# Exploring an antibody interface with a bacterial Ig-like domain protein

The starting design is an antibody Fv that sits mainly on the loops of its target, a bacterial Ig-like domain-containing protein. All structures here are computed rather than measured, as is every judgment of whether binding rises, falls or holds steady.

Target sequence, possibly only part of the protein: KVTAKETDPSGNESSSGTGNVIDTTAPDAPKVKDTESGSKKITGEGSEPGNDITVTFPSGKTSQGKVGQDGQWEVDVPAGEELKPGDKVTAKETDPSGNESSSGTGNVIDTTAPDAPKVKDT

Starting design: VH: QVQLVESGAEVKKPGSSVKVSCKASGGSLNDGSVSWVRQAPGQGPEWMGGIWPRYGIIKYAPKFQGRVTITADDFAGTVYMELSSLRSEDTAMYYCAKKKRGYGPYALDVWGKGTTVTVSS VL: QSVLTQPPSVSAAPGQKVTISCSGSSSIIADDDFSWYQQLPGTAPKLLIYDNNKRPSGIPDRFSGSKSGTSATLGITGLQTGDEADYYCGTKEEGLFLGVVFGGGTKLTVL

Predicted structure:
Amino acid sequence: KVTAKETDPSGNESSSGTGNVIDTTAPDAPKVKDTESGSKKITGEGSEPGNDITVTFPSGKTSQGKVGQDGQWEVDVPAGEELKPGDKVTAKETDPSGNESSSGTGNVIDTTAPDAPKVKDT
Amino acid sequence: QVQLVESGAEVKKPGSSVKVSCKASGGSLNDGSVSWVRQAPGQGPEWMGGIWPRYGIIKYAPKFQGRVTITADDFAGTVYMELSSLRSEDTAMYYCAKKKRGYGPYALDVWGKGTTVTVSS
Amino acid sequence: QSVLTQPPSVSAAPGQKVTISCSGSSSIIADDDFSWYQQLPGTAPKLLIYDNNKRPSGIPDRFSGSKSGTSATLGITGLQTGDEADYYCGTKEEGLFLGVVFGGGTKLTVL
């Protein structure tokens, strides 16, 4: 009996010598661009124009967007969300049929700080 | 199981145009984008442009902007590439290629067998 | 304008290992998604590695990929005469939706 449609967000499988089995029922994961701390927007690239983008912030709040005709998407950072260097923001892409991708991840950075403090990795 | 078949080989004179078709079988062109890639003798592949028929999105590499036109006939399951003002440097194998979900947005996993365009006086 | 650089040729005896490099400028390598293609004589390119290190179904595990910084590497172990082919890396062309840039290719000779 086949264990059909097992999906691994990284695309990994444990088999050797035969290559990866892929799940073609969901869009590829979106790319989330790294974002400066203090930014009011999160941007990235989607795989398929018109798909929905859901971005999840460290607080658990979410924002919604759509993949544009140029493959780009943009969402607002929710009111009250404090993005600190080292935080991660994730996104998923969903097609009109409701098929949801694995997560893409972007980092919050601070490129303007001299002697920037060590980024928390938790 | 989409398979892609390009139209037959062509011999053209400089200054003329060529139109190559790419027909899909065993699947649909509407679930992704189709790229045109050429390969001159002894050289690597060169992306010319692509089309996402469902969304009417067409993009061209800057080198070919103004000389290449890519279109689709969704009913016929066919994509076309027309290259104008041909020169001897356009002698190459021309491929259509398609991405498949699961391989990432820029990996081309389905390729036609290619068709030769020869430009000679 | 972006160019992916590969050595023009590599060779090794049957059973041995080779690696093929692919490097570009930081403007090309804004995205971590390298692919590799095998082109046997007289045939179309075939996807060999995607997403830097993953193999499509049917590709044996003696083919491997990796990425380090702005460089990608294809590894081939247990070389066979049937591996004699041209190999190309590819990646997203920055700033061009749907756009792909390819390396110039590496001819593998199995002696």

H: and L: mark the binder's heavy and light chains, each numbered sequentially, while target residues have no prefix.

In CDR-H3, H:R101 lies along T24 to P27 and forms salt bridges with E48 and D95, while the backbones of H:G102 and H:G104 hydrogen-bond to D28. CDR-H2 gathers around P49. The light chain pairs charges with K31 and E45 and also reaches G17 to N20.

## Trial 1: H:I57V + H:P105F + L:R55Q

How do these replacements affect the starting design?

Prediction: The modelled interaction gets stronger. H:P105 only grazes D28 and S47, whereas phenylalanine spreads across D28 to K31 and E45 to S47. Hydrogen bonds also appear from H:Y55 to E48 and from H:Y106 to E45. Meanwhile, H:V57 loses Q69, L:Q55 leaves G19 and N20, and H:W52 and H:K100 shed some packing. The new ring plausibly outweighs these losses, although no replacement is isolated. This variant becomes the current lead.

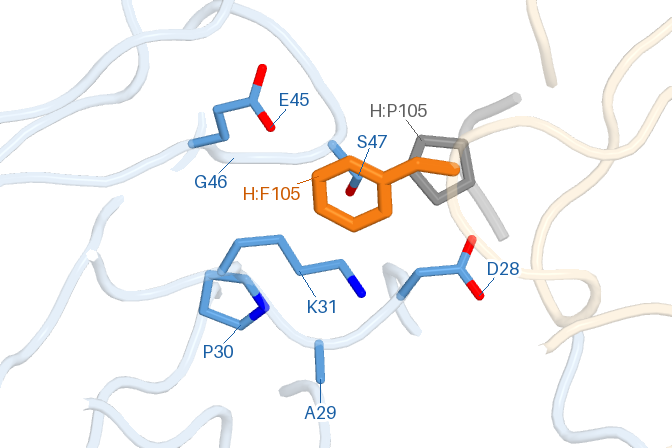
H:P105F is shown with the old side chain gray, the new one orange, and target residues D28 to K31 and E45 to S47 blue. Here and below, any dashes link polar atoms that lie close in one sampled model; the text follows the consensus of the predictions, so the two can differ.

## Trial 2: H:Y55R

What happens when arginine replaces this CDR-H2 tyrosine?

Prediction: Computed affinity decreases sharply. The tyrosine hydrogen-bonds to E48 and rests against E48 and P49. The variant cannot be placed reliably, so its contacts offer no explanation. The current lead stays.

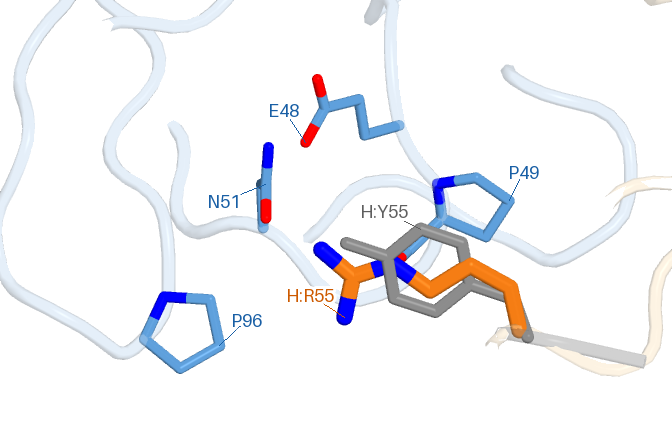
H:Y55R is laid onto the earlier pose beside E48, P49, N51 and P96.

## Trial 3: H:F105Y + H:Y106R + L:Q55R

What comes of a tyrosine and two arginines at these sites?

Prediction: Expected affinity is about the same. H:Y105 retains much of the ring's packing and hydrogen-bonds to the backbones of A29, E45 and S47. H:R106 exchanges a hydrogen bond with E45 for a salt bridge, and L:R55 regains N20. The cost of stripping water from polar groups may offset the new bonds. These replacements are not kept.

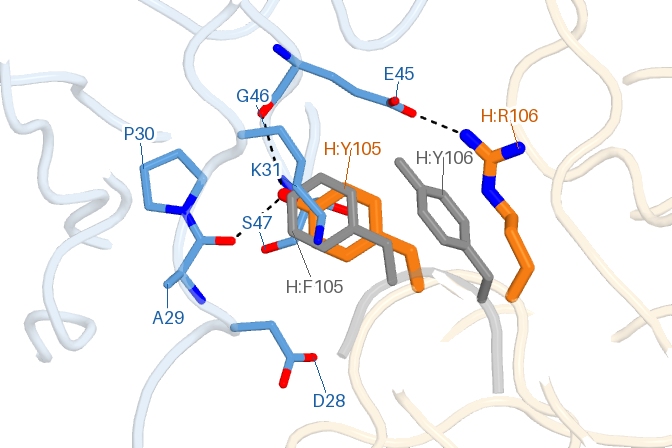
H:F105Y + H:Y106R appears with D28 to K31 and E45 to S47.

## Trial 4: H:D31T

Does removing this CDR-H1 charge matter?

Prediction: The modelled interaction is essentially as strong as before. Aspartate has no stable partner, and threonine only brushes E13 in a shifted pose, suggesting a peripheral position. The current lead is unchanged.

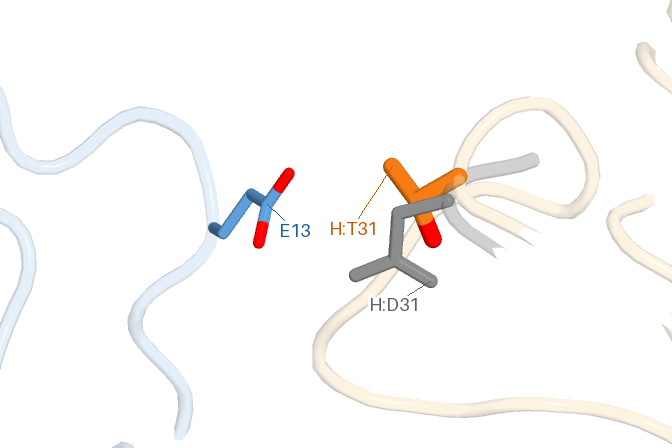
H:D31T is shown near E13, with the old binder laid onto the new pose.

## Trial 5: H:W52F + H:K100Q + L:Q55R

How does a smaller ring fare alongside glutamine and a restored arginine?

Prediction: Computed affinity increases. H:F52 keeps tryptophan's contact with E48 but gives up S47, and H:Q100, like the lysine, only skims D28. L:R55 recovers backbone hydrogen bonding to N20. That bonding also returns in trial 3 without a net gain, so the contacts single out no cause. All three replacements enter the current lead.

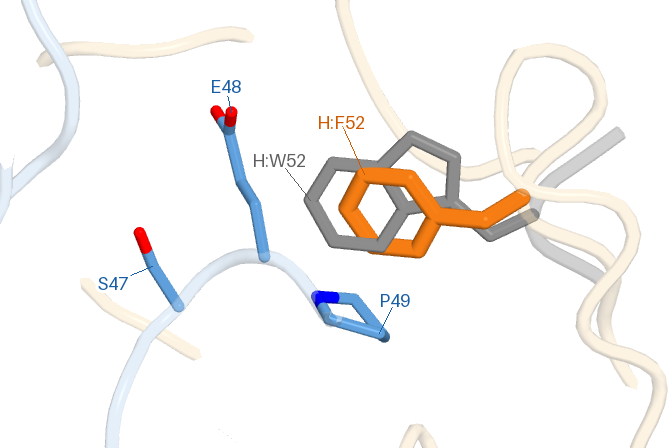
H:W52F is drawn beside S47, E48 and P49.

## Trial 6: L:F97R

What follows when a CDR-L3 ring gives way to a positive charge?

Prediction: The design is less likely to bind, by the model. Phenylalanine lies against P49, D70 and G71, while arginine loses P49 and forms no salt bridge with D70. Elsewhere, H:Y55 gains P96 but L:R55 loses its bond to the N20 backbone. A nonpolar ring probably suits the proline surface better. Phenylalanine stays.

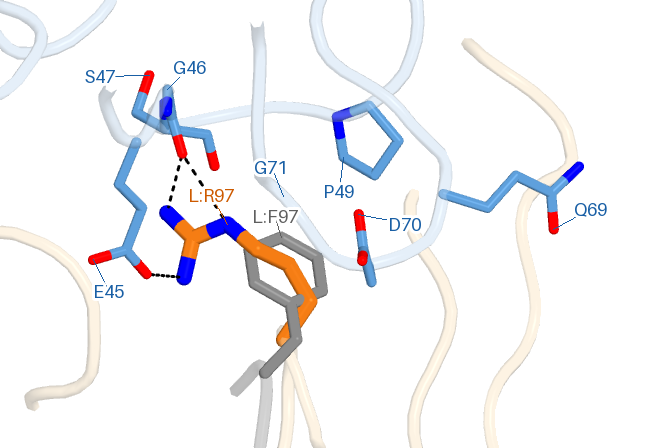
L:F97R is shown among target residues including P49, D70 and G71.

## Trial 7: H:F52H + H:K99H + H:G104K

What do two histidines and a lysine do here?

Prediction: The modelled interaction gets much weaker, and no dependable pose emerges. In the current lead, H:F52 touches E48, H:K99 forms a salt bridge with D28, and the H:G104 backbone also bonds to D28. Disruption around that aspartate is plausible, but the effects cannot be separated. The variant is set aside.

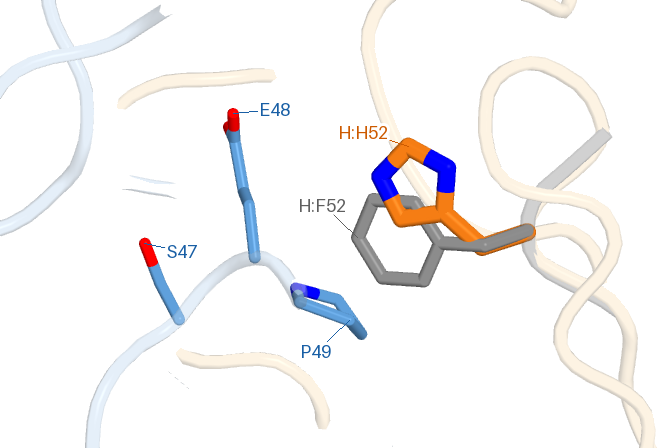
H:F52H is overlaid on the earlier pose near S47, E48 and P49.

## Trial 8: H:G102N + H:F105P + L:D33L

How does the original proline fare together with asparagine and leucine?

Prediction: This combination is predicted to weaken binding greatly. The pose shifts, and proline reduces the ring's broad footprint to a glancing contact with D28. L:L33 cannot keep aspartate's salt bridge to K31, and H:Y55 loses a hydrogen bond to N51. H:N102 preserves the backbone bond to D28, so lost packing and charge pairing seem likelier causes. Nothing carries forward.

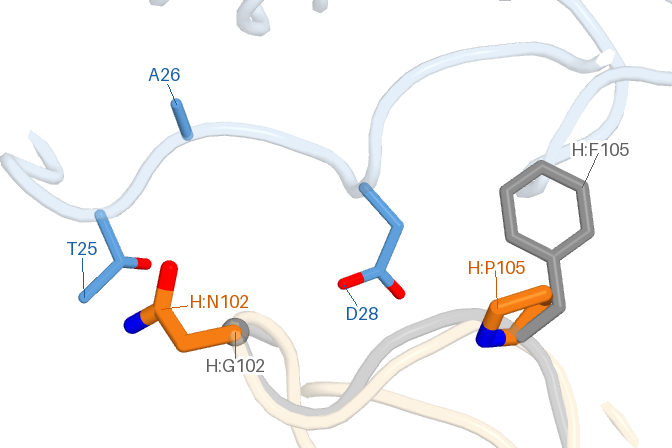
H:F105P + H:G102N appears near T25, A26 and D28, with the old binder laid onto the new pose.

## Trial 9: H:R101E + H:Y106F + L:S57E

What is the effect of adding two glutamates and removing a hydroxyl?

Prediction: Expected affinity decreases steeply, and the variant's placement is uncertain. Glutamate at H:101 would face E48 and D95, the arginine's acidic partners, making repulsion a reasonable suspect. H:F106 also lacks the hydroxyl that bonds to E45, while the fate of the backbone bond between L:57 and N20 is unknown. The current lead stands.

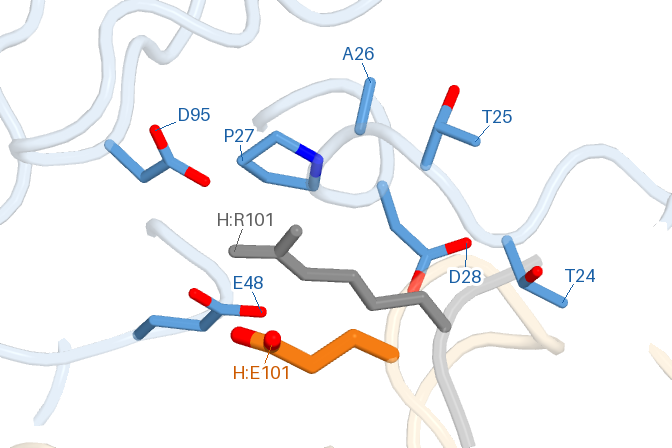
H:R101E is laid onto the earlier pose with T24 to D28, E48 and D95.

## Trial 10: H:G104S + H:F105I + H:Y106K

How does the design respond to changing these CDR-H3 neighbours?

Prediction: Binding becomes far less likely, by the model. H:S104 loses glycine's backbone bond to D28, and H:I105 trades broad packing for a faint touch on S47. H:K106 sits near the similarly charged K31 instead of bonding to E45. Each could contribute, and a new contact between H:V57 and Q69 apparently cannot compensate. The replacements are dropped.

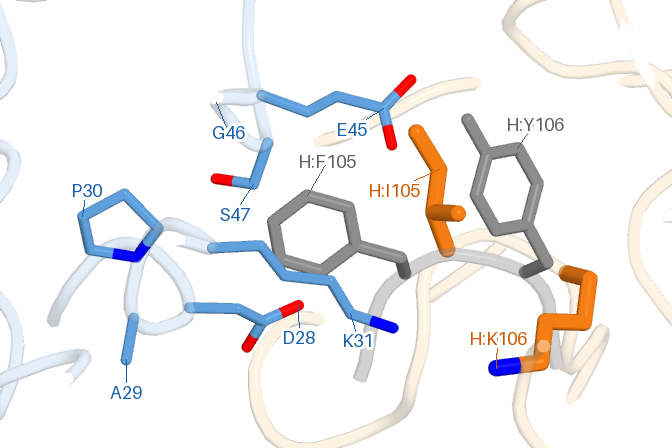
H:F105I + H:Y106K is drawn with D28 to K31 and E45 to S47.

## Trial 11: L:F97H

What changes with a smaller, polar ring in CDR-L3?

Prediction: The modelled interaction gets weaker. Histidine keeps D70 and G71 and hydrogen-bonds to the G46 backbone, while H:K59 gains a bond to the Q69 backbone. Like arginine, however, it loses P49, suggesting that this packing is worth more than the added bonds. The current lead retains phenylalanine.

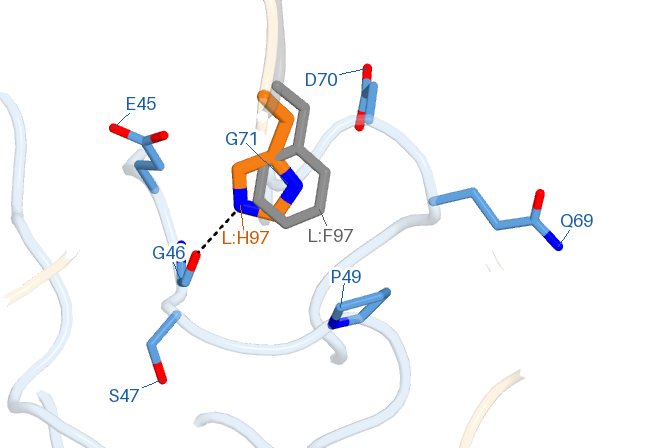
L:F97H appears among target residues including G46, P49, D70 and G71.

## Trial 12: H:Y55R

What does this replacement do in the current lead?

Prediction: It is predicted to strengthen binding. Arginine turns tyrosine's hydrogen bond with E48 into a salt bridge, keeps the P49 packing and N51 bond, and adds a bond to the P49 backbone. H:V57 also regains Q69. A long, positive hydrogen-bond donor seems suited to this acidic loop.

The background differs from trial 2 by H:W52F + H:K100Q + L:Q55R. The smaller ring at nearby H:52 may leave room for arginine, though no trial isolates that effect. H:R55 joins the current lead.

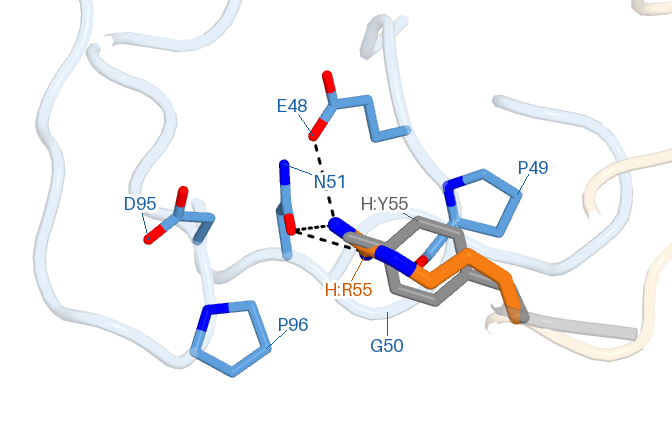
H:Y55R is shown with E48 to N51, D95 and P96.

## Trial 13: H:G104N

What happens when this glycine alone gains a side chain?

Prediction: Computed affinity decreases greatly. The backbone bond to D28 disappears, the pose shifts, and asparagine finds no lasting partner. Serine loses the same bond in trial 10, so the loop probably depends on glycine's small size or backbone freedom. Glycine stays.

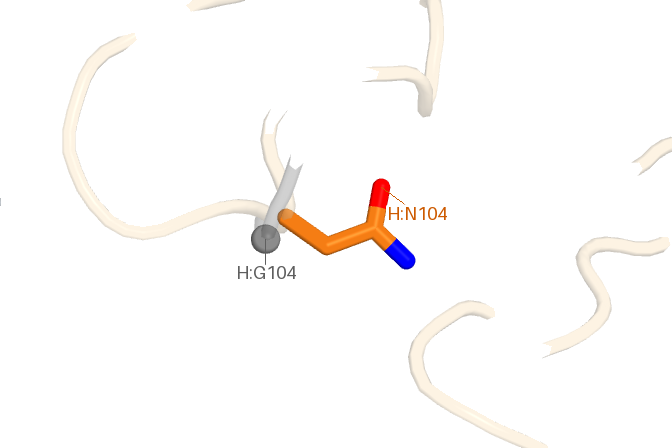
H:G104N is shown with the old binder laid onto the new pose and no target residue close enough to draw.

## Trial 14: H:F52Y + H:V57L + H:F105A

How do larger CDR-H2 side chains combine with a smaller one in CDR-H3?

Prediction: Expected affinity decreases. H:Y52 and H:L57 preserve the packing around P49, and tyrosine adds a hydrogen bond to E48. H:A105, however, scarcely reaches D28, and L:E94 now lies near the similarly charged E45. Losing the ring is the likeliest cause, though it is not tested alone. The variant is not kept.

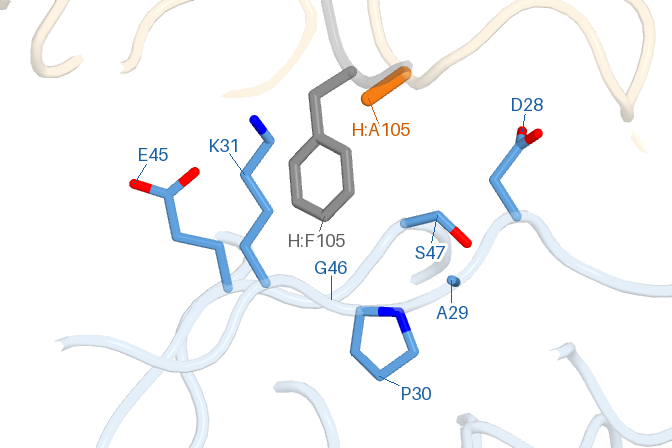
H:F105A is drawn against D28 to K31 and E45 to S47.

## The resulting design

The best design comes from trial 12 and carries H:W52F + H:Y55R + H:I57V + H:K100Q + H:P105F with the original light chain. Its predicted binding is far stronger than the starting design's, and its interface is modelled with confidence.

Final sequence: VH: QVQLVESGAEVKKPGSSVKVSCKASGGSLNDGSVSWVRQAPGQGPEWMGGIFPRRGVIKYAPKFQGRVTITADDFAGTVYMELSSLRSEDTAMYYCAKKQRGYGFYALDVWGKGTTVTVSS VL: QSVLTQPPSVSAAPGQKVTISCSGSSSIIADDDFSWYQQLPGTAPKLLIYDNNKRPSGIPDRFSGSKSGTSATLGITGLQTGDEADYYCGTKEEGLFLGVVFGGGTKLTVL

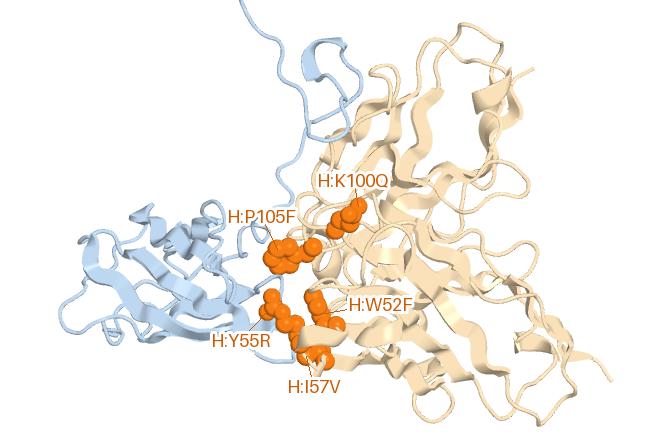
The whole final complex shows the target in pale blue and the binder in pale orange, with side chains that differ from the start as orange spheres.

## What does this target want from a binder?

The predictions favor an interface centred on CDR-H3: arginine at H:101 facing E48 and D95, glycine at H:104 offering its backbone to D28, and an aromatic ring at H:105 spanning the segments around K31 and E45. Phenylalanine serves there, and tyrosine appears tolerated.

Around P49, they favor phenylalanine at L:97 and arginine at H:55, the latter only in the background containing H:F52, H:Q100 and L:R55. The light chain supports this centre with salt bridges from L:D33 to K31 and L:K92 to E45, plus backbone bonds to G17, T18 and N20.

The predictions argue against a side chain at H:104 and against polar replacements at L:97 that give up P49. Combined replacements also caution against an acid at H:101 and proline, isoleucine or alanine at H:105. Extra hydrogen bonds do not reliably increase predicted affinity, especially when packing is lost.